The target is bS6, a protein of the small ribosomal subunit, here from Alphaproteobacteria. Its binding site is a sheet with exposed hydrophobic side chains, bordered by charged residues and a loop.

Target sequence: MPNYEHVFICRQDLTSAQAETIAEEFKGTLIDNGGKVFGTEYWGLRSIAYRMNKNRKGHYFMFKSESNSKAVAEMERLMNIHEDIMRFLTIKVKEHADGDSIMMNNKSKDDEERV

Starting minibinder, 80 residues: SAFLPMQITKVAKKLEVLAAVFPQYAEEFFEKIDEVERMESLEEIRQLLKDLAEKFRNKNAWIHKALESILEDHEEAVAQ

The predicted pose of the binder on its target:
Amino acid sequence: MPNYEHVFICRQDLTSAQAETIAEEFKGTLIDNGGKVFGTEYWGLRSIAYRMNKNRKGHYFMFKSESNSKAVAEMERLMNIHEDIMRFLTIKVKEHADGDSIMMNNKSKDDEERV
Amino acid sequence: SAFLPMQITKVAKKLEVLAAVFPQYAEEFFEKIDEVERMESLEEIRQLLKDLAEKFRNKNAWIHKALESILEDHEEAVAQ
Repeated sequence: MPNYEHVFICRQDLTSAQAETIAEEFKGTLIDNGGKVFGTEYWGLRSIAYRMNKNRKGHYFMFKSESNSKAVAEMERLMNIHEDIMRFLTIKVKEHADGDSIMMNNKSKDDEERV
Repeated sequence: SAFLPMQITKVAKKLEVLAAVFPQYAEEFFEKIDEVERMESLEEIRQLLKDLAEKFRNKNAWIHKALESILEDHEEAVAQ
């Protein structure tokens, strides 16, 4: 099965515990449809950009999977209609990196700018 | 057929999500979306994605992987 990495952003007014519960639900959806989940990263409460106006914040999660395209499509279908999900992106990768992604650096939660 | 406009839409949507997820690079991604929407060939899209992925190789490894994934999806779609 292909390897995927999934990013999604939950609305900021959730607690981190509530957002984690949502993350567990989507991982469960992937598993129930034949996928495997290897790791989860919480990237923090961070800014999110929209073209037309104000920046907002959200709870960023990333998780790593080995899955089929059908399971990913079903999870993304549910993400698309979920009232608490602001954005999501799935990418296909050749392999998962060992250890934490660069987004796990302990910097200010609302500042991912170079400074 | 409508294949070029479909690929433009697919690529632009994915770049918009990257802009939203990575606000520190949002201005650049919005600029690239505008470029993609003006493109007249599938090869121009491929080259833009290739150059953009290379630009991020040493800036953000996850964005680099994401752009390579978008490029590979585009190349696969064109090959069908």

The binder's first helix lies against target Tyr60, Arg87 and Leu89, and its second meets the loop around target Tyr50 and Arg51. From the fourth helix, binder Trp62 reaches target Glu5, Val7, Trp43, Leu89 and Ile91. All structures and binding effects described here come from computation, and none has been measured. Each candidate is made from the best design so far, the incumbent, and compared with it.

## Candidate 1: A20M

Binder Ala20 touches target Ile48, and its backbone hydrogen-bonds to target Ala49 and Tyr60. What does the longer side chain of A20M do here?

Result: The candidate is a poorer predicted binder and is dropped. Met20 adds contact with target Tyr50 and Arg87, but the bond to Ala49 disappears, as does one from binder Phe30 to target Arg51. In this pose, the extra bulk probably pushes the loop out of register.

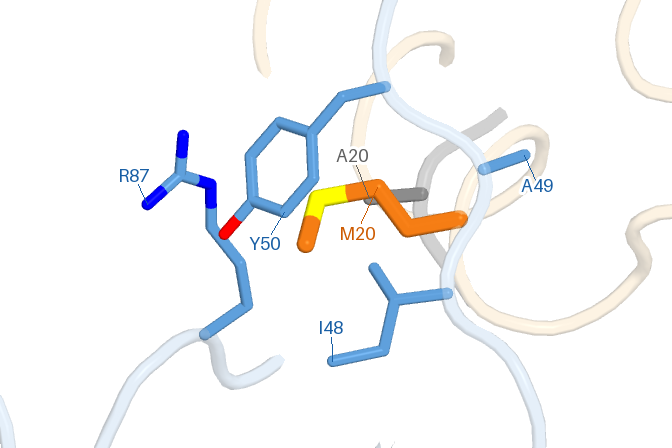
A20M near target Ile48, Ala49, Tyr50 and Arg87, with the old side chain gray, the new one orange and target residues blue. In every panel, a dashed line is a polar contact in that particular model; some don't hold up in repeat predictions, and the text doesn't count them.

## Candidate 2: V21M and S69R

Binder Val21 rests on target Tyr60, while binder Ser69 touches target Ile91 and hydrogen-bonds to the Lys92 backbone. How do V21M and S69R fare together?

Result: The pair is predicted to destabilize the complex, so the incumbent stays. Met21 reaches target Val7, but both positions lose hydrogen bonds, and Arg69 brings positive charge close to Lys92. Repulsion may contribute, though neither substitution is tested alone.

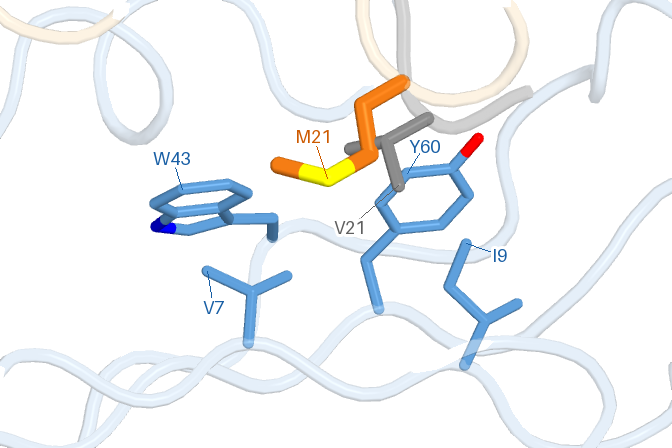
V21M among target Val7, Ile9, Trp43 and Tyr60.

## Candidate 3: F29L

Binder Phe29, in the second helix, has no lasting contact with the target. Does F29L matter?

Result: Predicted binding is about the same, and the substitution is not kept. Leu29 also stays clear of the target, which likely explains why.

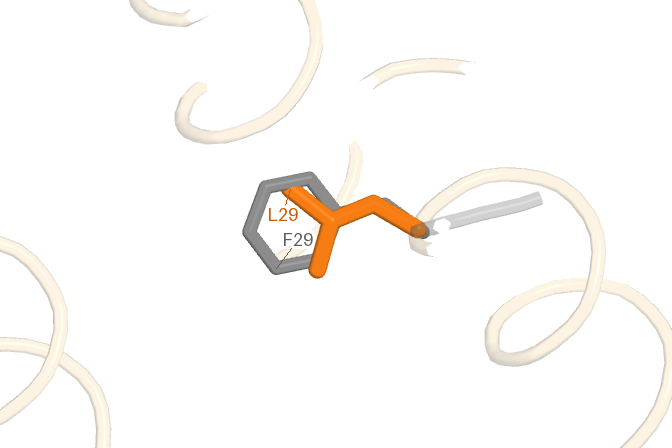
F29L, with no target residue close enough to show.

## Candidate 4: F30V and E72R

Binder Phe30 lies against target Tyr50 and Arg51, with a backbone hydrogen bond to the latter, and binder Glu72 grazes target Lys94. What follows from F30V with E72R?

Result: This candidate is predicted to bind more weakly and is set aside. Arg72 bonds to the target Lys92 backbone, but Val30 retains only Tyr50. Either the looser hold on the loop or the charge reversal could be responsible.

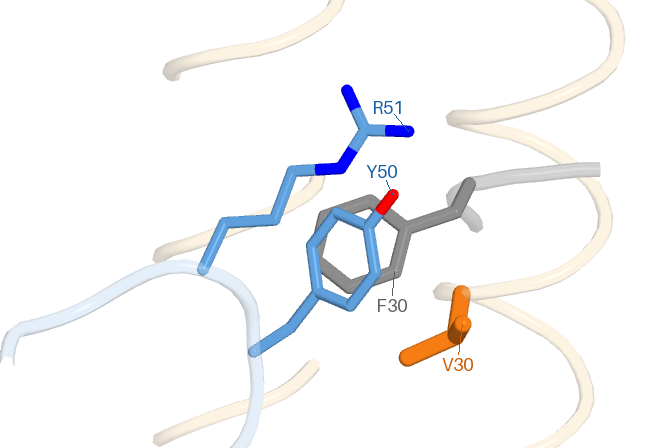
F30V beside target Tyr50 and Arg51.

## Candidate 5: K14Q and R46E

Neither Lys14 in the binder's first helix nor Arg46 in its third touches the target consistently. What happens when K14Q and R46E remove both positive charges?

Result: The pair is computed to be favorable and gives a new incumbent. Gln14 settles against target Leu89, while Glu46 stays outside the interface. The binder shifts, bringing its Val21 onto target Trp43 and its Ile70 onto Leu89, while its Phe22 loosens from target Met103. Better packing on the sheet or the more negative charge may help, but the substitutions cannot be credited separately.

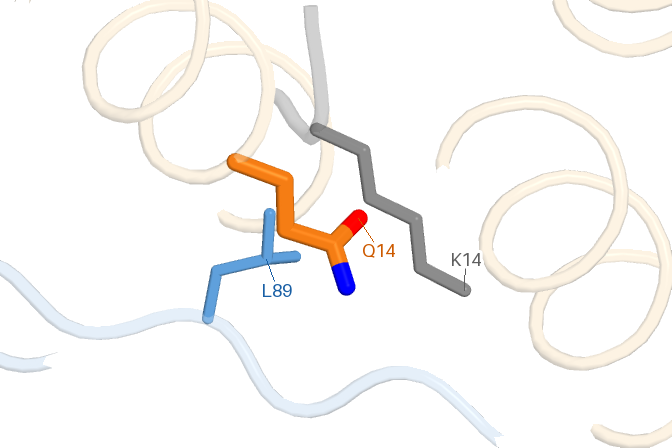
K14Q beside target Leu89.

## Candidate 6: K65E

Binder Lys65, in the fourth helix, forms a salt bridge with target Glu5 and touches target Val93. What does reversing its charge with K65E do?

Result: The candidate is predicted to bind more tightly and becomes the incumbent. Glu65 gives up the salt bridge, keeps Val93 and hydrogen-bonds to the target Lys94 backbone. Exposed salt bridges are often worth little, and removing a positive charge near target Lys92 and Lys94 may outweigh the loss.

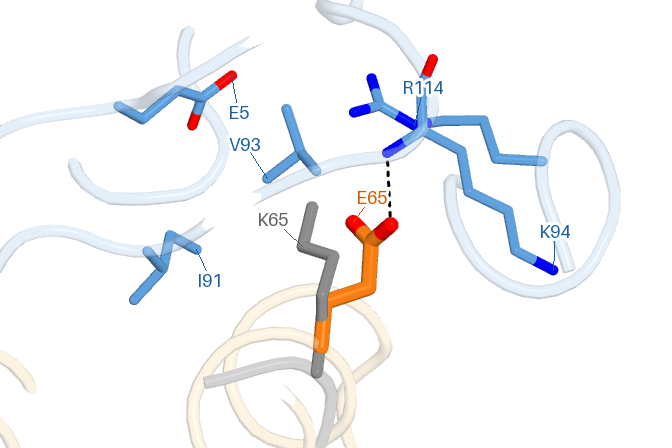
K65E with target Glu5, Ile91, Val93 and Lys94.

## Candidate 7: Q14P

Binder Gln14 now sits against target Leu89. How does the complex respond to Q14P?

Result: The substitution is computed to be strongly unfavorable, and Gln14 stays. Pro14 only brushes Leu89, and the binder moves. Its Ala20 and Val21 regain their original backbone bonds, but its Val17 loses target Val7 and Phe88, and its Lys13 loses target Arg87. Proline lacks the amide hydrogen that helices rely on, so it probably distorts this one.

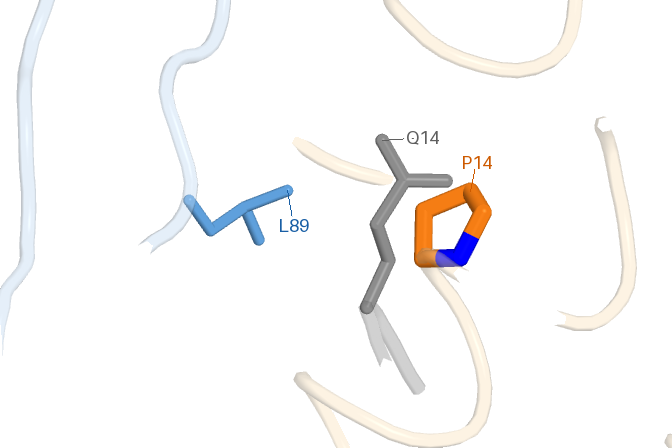
Q14P next to target Leu89.

## Candidate 8: A61Y and E65I

In the binder's fourth helix, Ala61 has no regular target partner, while Glu65 contacts target Val93 and the Lys94 backbone. What comes of A61Y with E65I?

Result: Predicted binding hardly changes, and the incumbent remains. Tyr61 finds no steady partner, and Ile65 merely skims target Ile91, Lys92 and Val93. Unless the two offset each other, the earlier gain at position 65 may owe more to removing lysine than to the hydrogen bond.

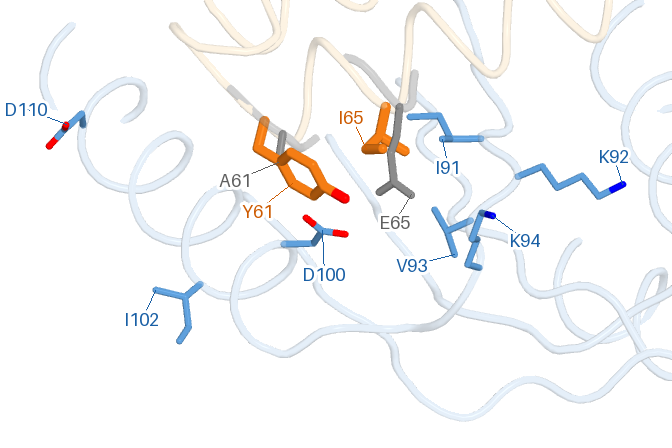
E65I and A61Y with target residues including Ile91, Lys92, Val93 and Lys94.

## Candidate 9: F30A

Binder Phe30 now leans on target Ala49 and Tyr50. What happens when F30A removes its ring?

Result: The change is computed to be roughly neutral and is not adopted. Ala30 loses touch with the target, but binder Ile33 meets Tyr50 and may compensate.

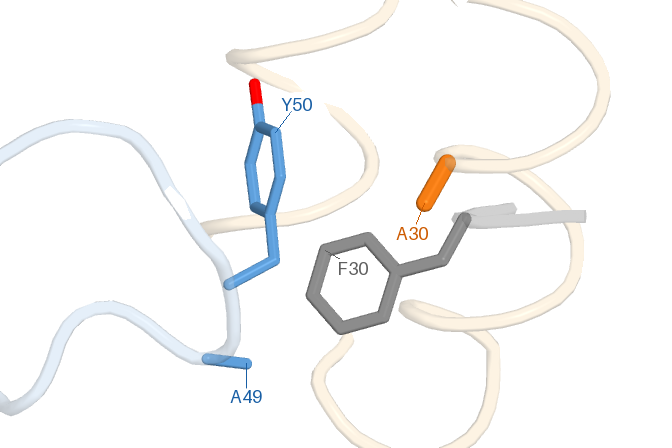
F30A near target Ala49 and Tyr50.

## Candidate 10: K13N and A66M

Binder Lys13 lies along target Arg87, and binder Ala66 sits on target Ile91. How do K13N and A66M affect the fit?

Result: The candidate is a far poorer predicted binder and is discarded. Asn13 leaves Arg87, and Met66 extends to target Met103. Binder Trp62 loses its hydrogen bond to target Glu5 and its packing against Val7 and Ile91. Methionine plausibly crowds the tryptophan one turn away, although K13N may share the blame.

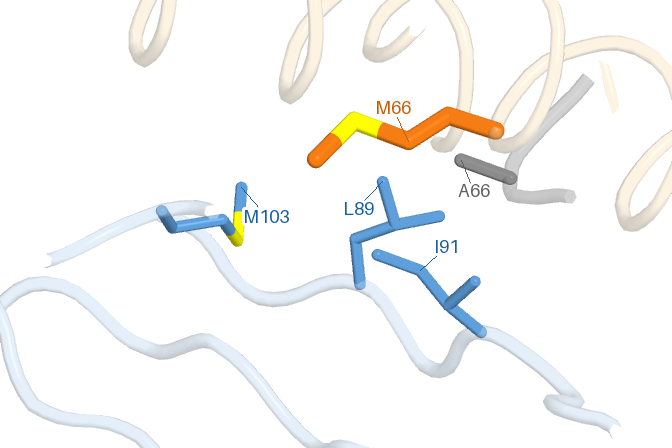
A66M among target Leu89, Ile91 and Met103.

## Candidate 11: K13L and L18N

Along the binder's first helix, Lys13 contacts target Arg87 and Leu18 contacts target Leu89. What if K13L makes the first hydrophobic and L18N makes the second polar?

Result: The pair is predicted to destabilize the complex severely, and the incumbent stands. No reliable bound arrangement emerges, so new contacts cannot be read. A polar amide facing Leu89 is one possible cause, but K13L cannot be excluded.

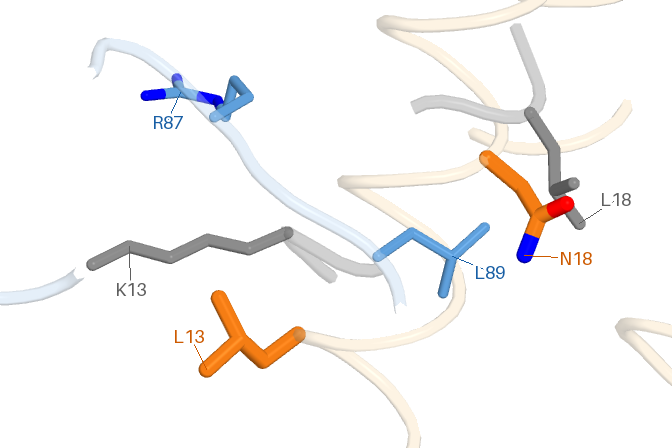
K13L and L18N with target Arg87 and Leu89.

## Candidate 12: F30N and N58D

Binder Phe30 touches target Ala49 and Tyr50, while Asn58, in a binder loop, lies off the interface. What is the effect of F30N with N58D?

Result: Predicted binding stays about level, and neither is carried forward. Asn30 still touches Tyr50, Asp58 remains unengaged, and binder Glu16 gains a salt bridge to target Arg51. Again the ring seems dispensable in this pose.

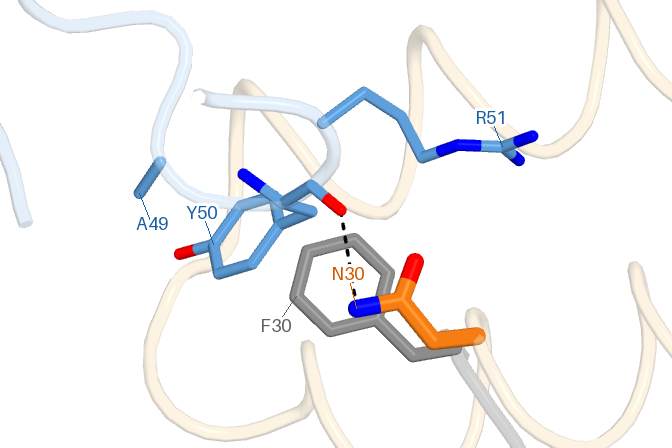
F30N beside target Ala49, Tyr50 and Arg51.

## Candidate 13: E16M and R57Y

Binder Glu16 touches target Met52 and forms a salt bridge with target Arg87. Binder Arg57, in the third helix, has no steady contact. Where do E16M and R57Y lead?

Result: Together they are computed to be unfavorable and are rejected. Met16 trades both partners for target Tyr50, and Tyr57 gains none. The missing salt bridge is the likeliest cause, though it is not isolated.

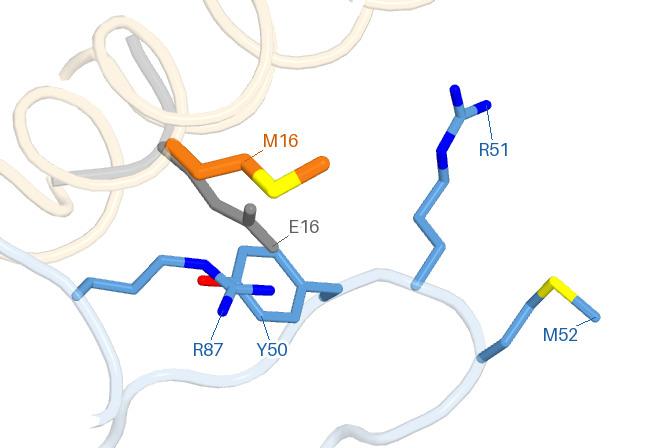
E16M with target Tyr50, Arg51, Met52 and Arg87.

## Candidate 14: A20L

Binder Ala20 now rests against target Tyr60. How does the bulkier A20L compare?

Result: The candidate is predicted to bind about as well, so alanine stays. Leu20 adds target Ile9 and Ile48, while binder Phe30 loses target Ala49. Bulk may cost less than it does with A20M because this pose has no backbone bond to Ala49 to lose, or because leucine's shape fits better.

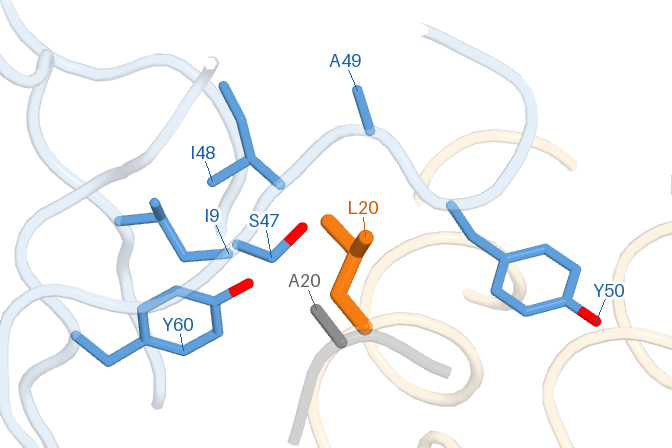
A20L among target Ile9, Ile48, Ala49 and Tyr60.

## Candidate 15: V11I and L15F

Val11 and Leu15 belong to the binder's first helix but make no sustained target contact. Does enlarging them with V11I and L15F change anything?

Result: Computed binding is essentially unchanged, and so is the incumbent. Neither new side chain engages the target, which probably accounts for it.

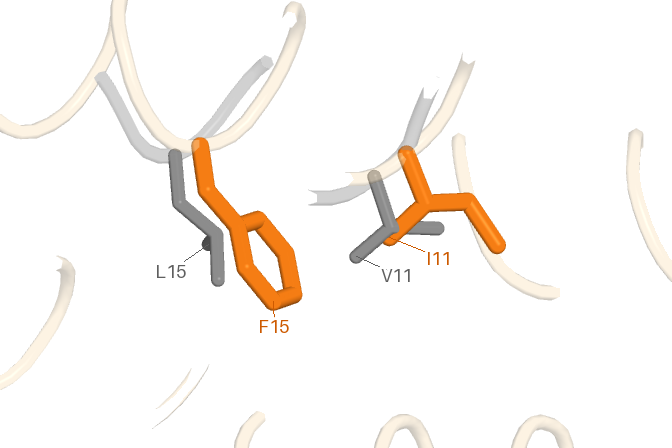
V11I and L15F, with no target residue near enough to draw.

## Candidate 16: L18I and F22Y

Binder Leu18 presses on target Leu89, and Phe22, in a binder loop, grazes target Ile102 and Met103. What do L18I and F22Y bring?

Result: The candidate is a better predicted binder and takes over as incumbent. Yet Ile18 only brushes Leu89, and Tyr22 has no steady partner. Binder Trp62 also loses target Val7, and binder Glu65 loses its bond to target Lys94. The contacts do not explain the gain.

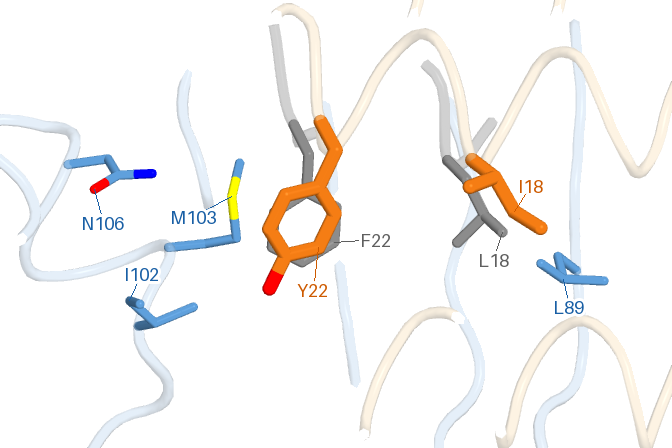
L18I and F22Y with target Leu89, Ile102, Met103 and Asn106.

## The resulting design

Candidate 16 is the best overall. It carries K14Q, L18I, F22Y, R46E and K65E, and it is a far better predicted binder than the starting design, with a confidently modelled interface.

Final sequence: SAFLPMQITKVAKQLEVIAAVYPQYAEEFFEKIDEVERMESLEEIEQLLKDLAEKFRNKNAWIHEALESILEDHEEAVAQ

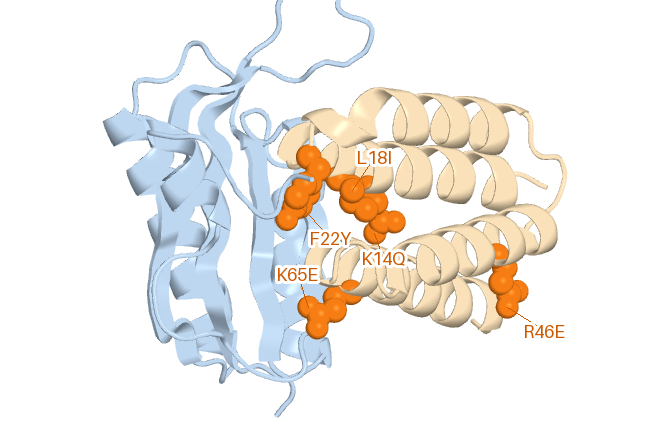
The final complex, with the target pale blue, the binder pale orange and side chains that differ from the start as orange spheres.

## What this target wants

The predictions favor hydrophobic cover over the target's sheet. Binder Val17 meets target Val7, Phe88 and Leu89, and binder Val21 meets target Trp43 and Met103. Binder Gln14 and Ile70 also contact Leu89, while binder Trp62, Ala66 and Ser69 gather around target Ile91. Val17, Trp62 and Ile70 are never substituted, so their roles rest on the modelled structures.

Around that patch, the favored design has acidic Glu16, Asp34 and Glu72 paired with target Arg87, Arg51 and Lys92 respectively. Its Trp62 hydrogen-bonds to target Glu5, and its Ser69 to the Lys92 backbone. Alanine suffices at binder position 20, and position 30 tolerates smaller residues after the pose shifts.

The predictions disfavor proline at binder position 14 and prefer glutamate to lysine at 65. Less certainly, because the evidence comes from paired substitutions, they favor keeping lysine at 13, an acid at 16, a hydrophobic residue at 18 and a small one at 66, and avoiding positive charge at 69.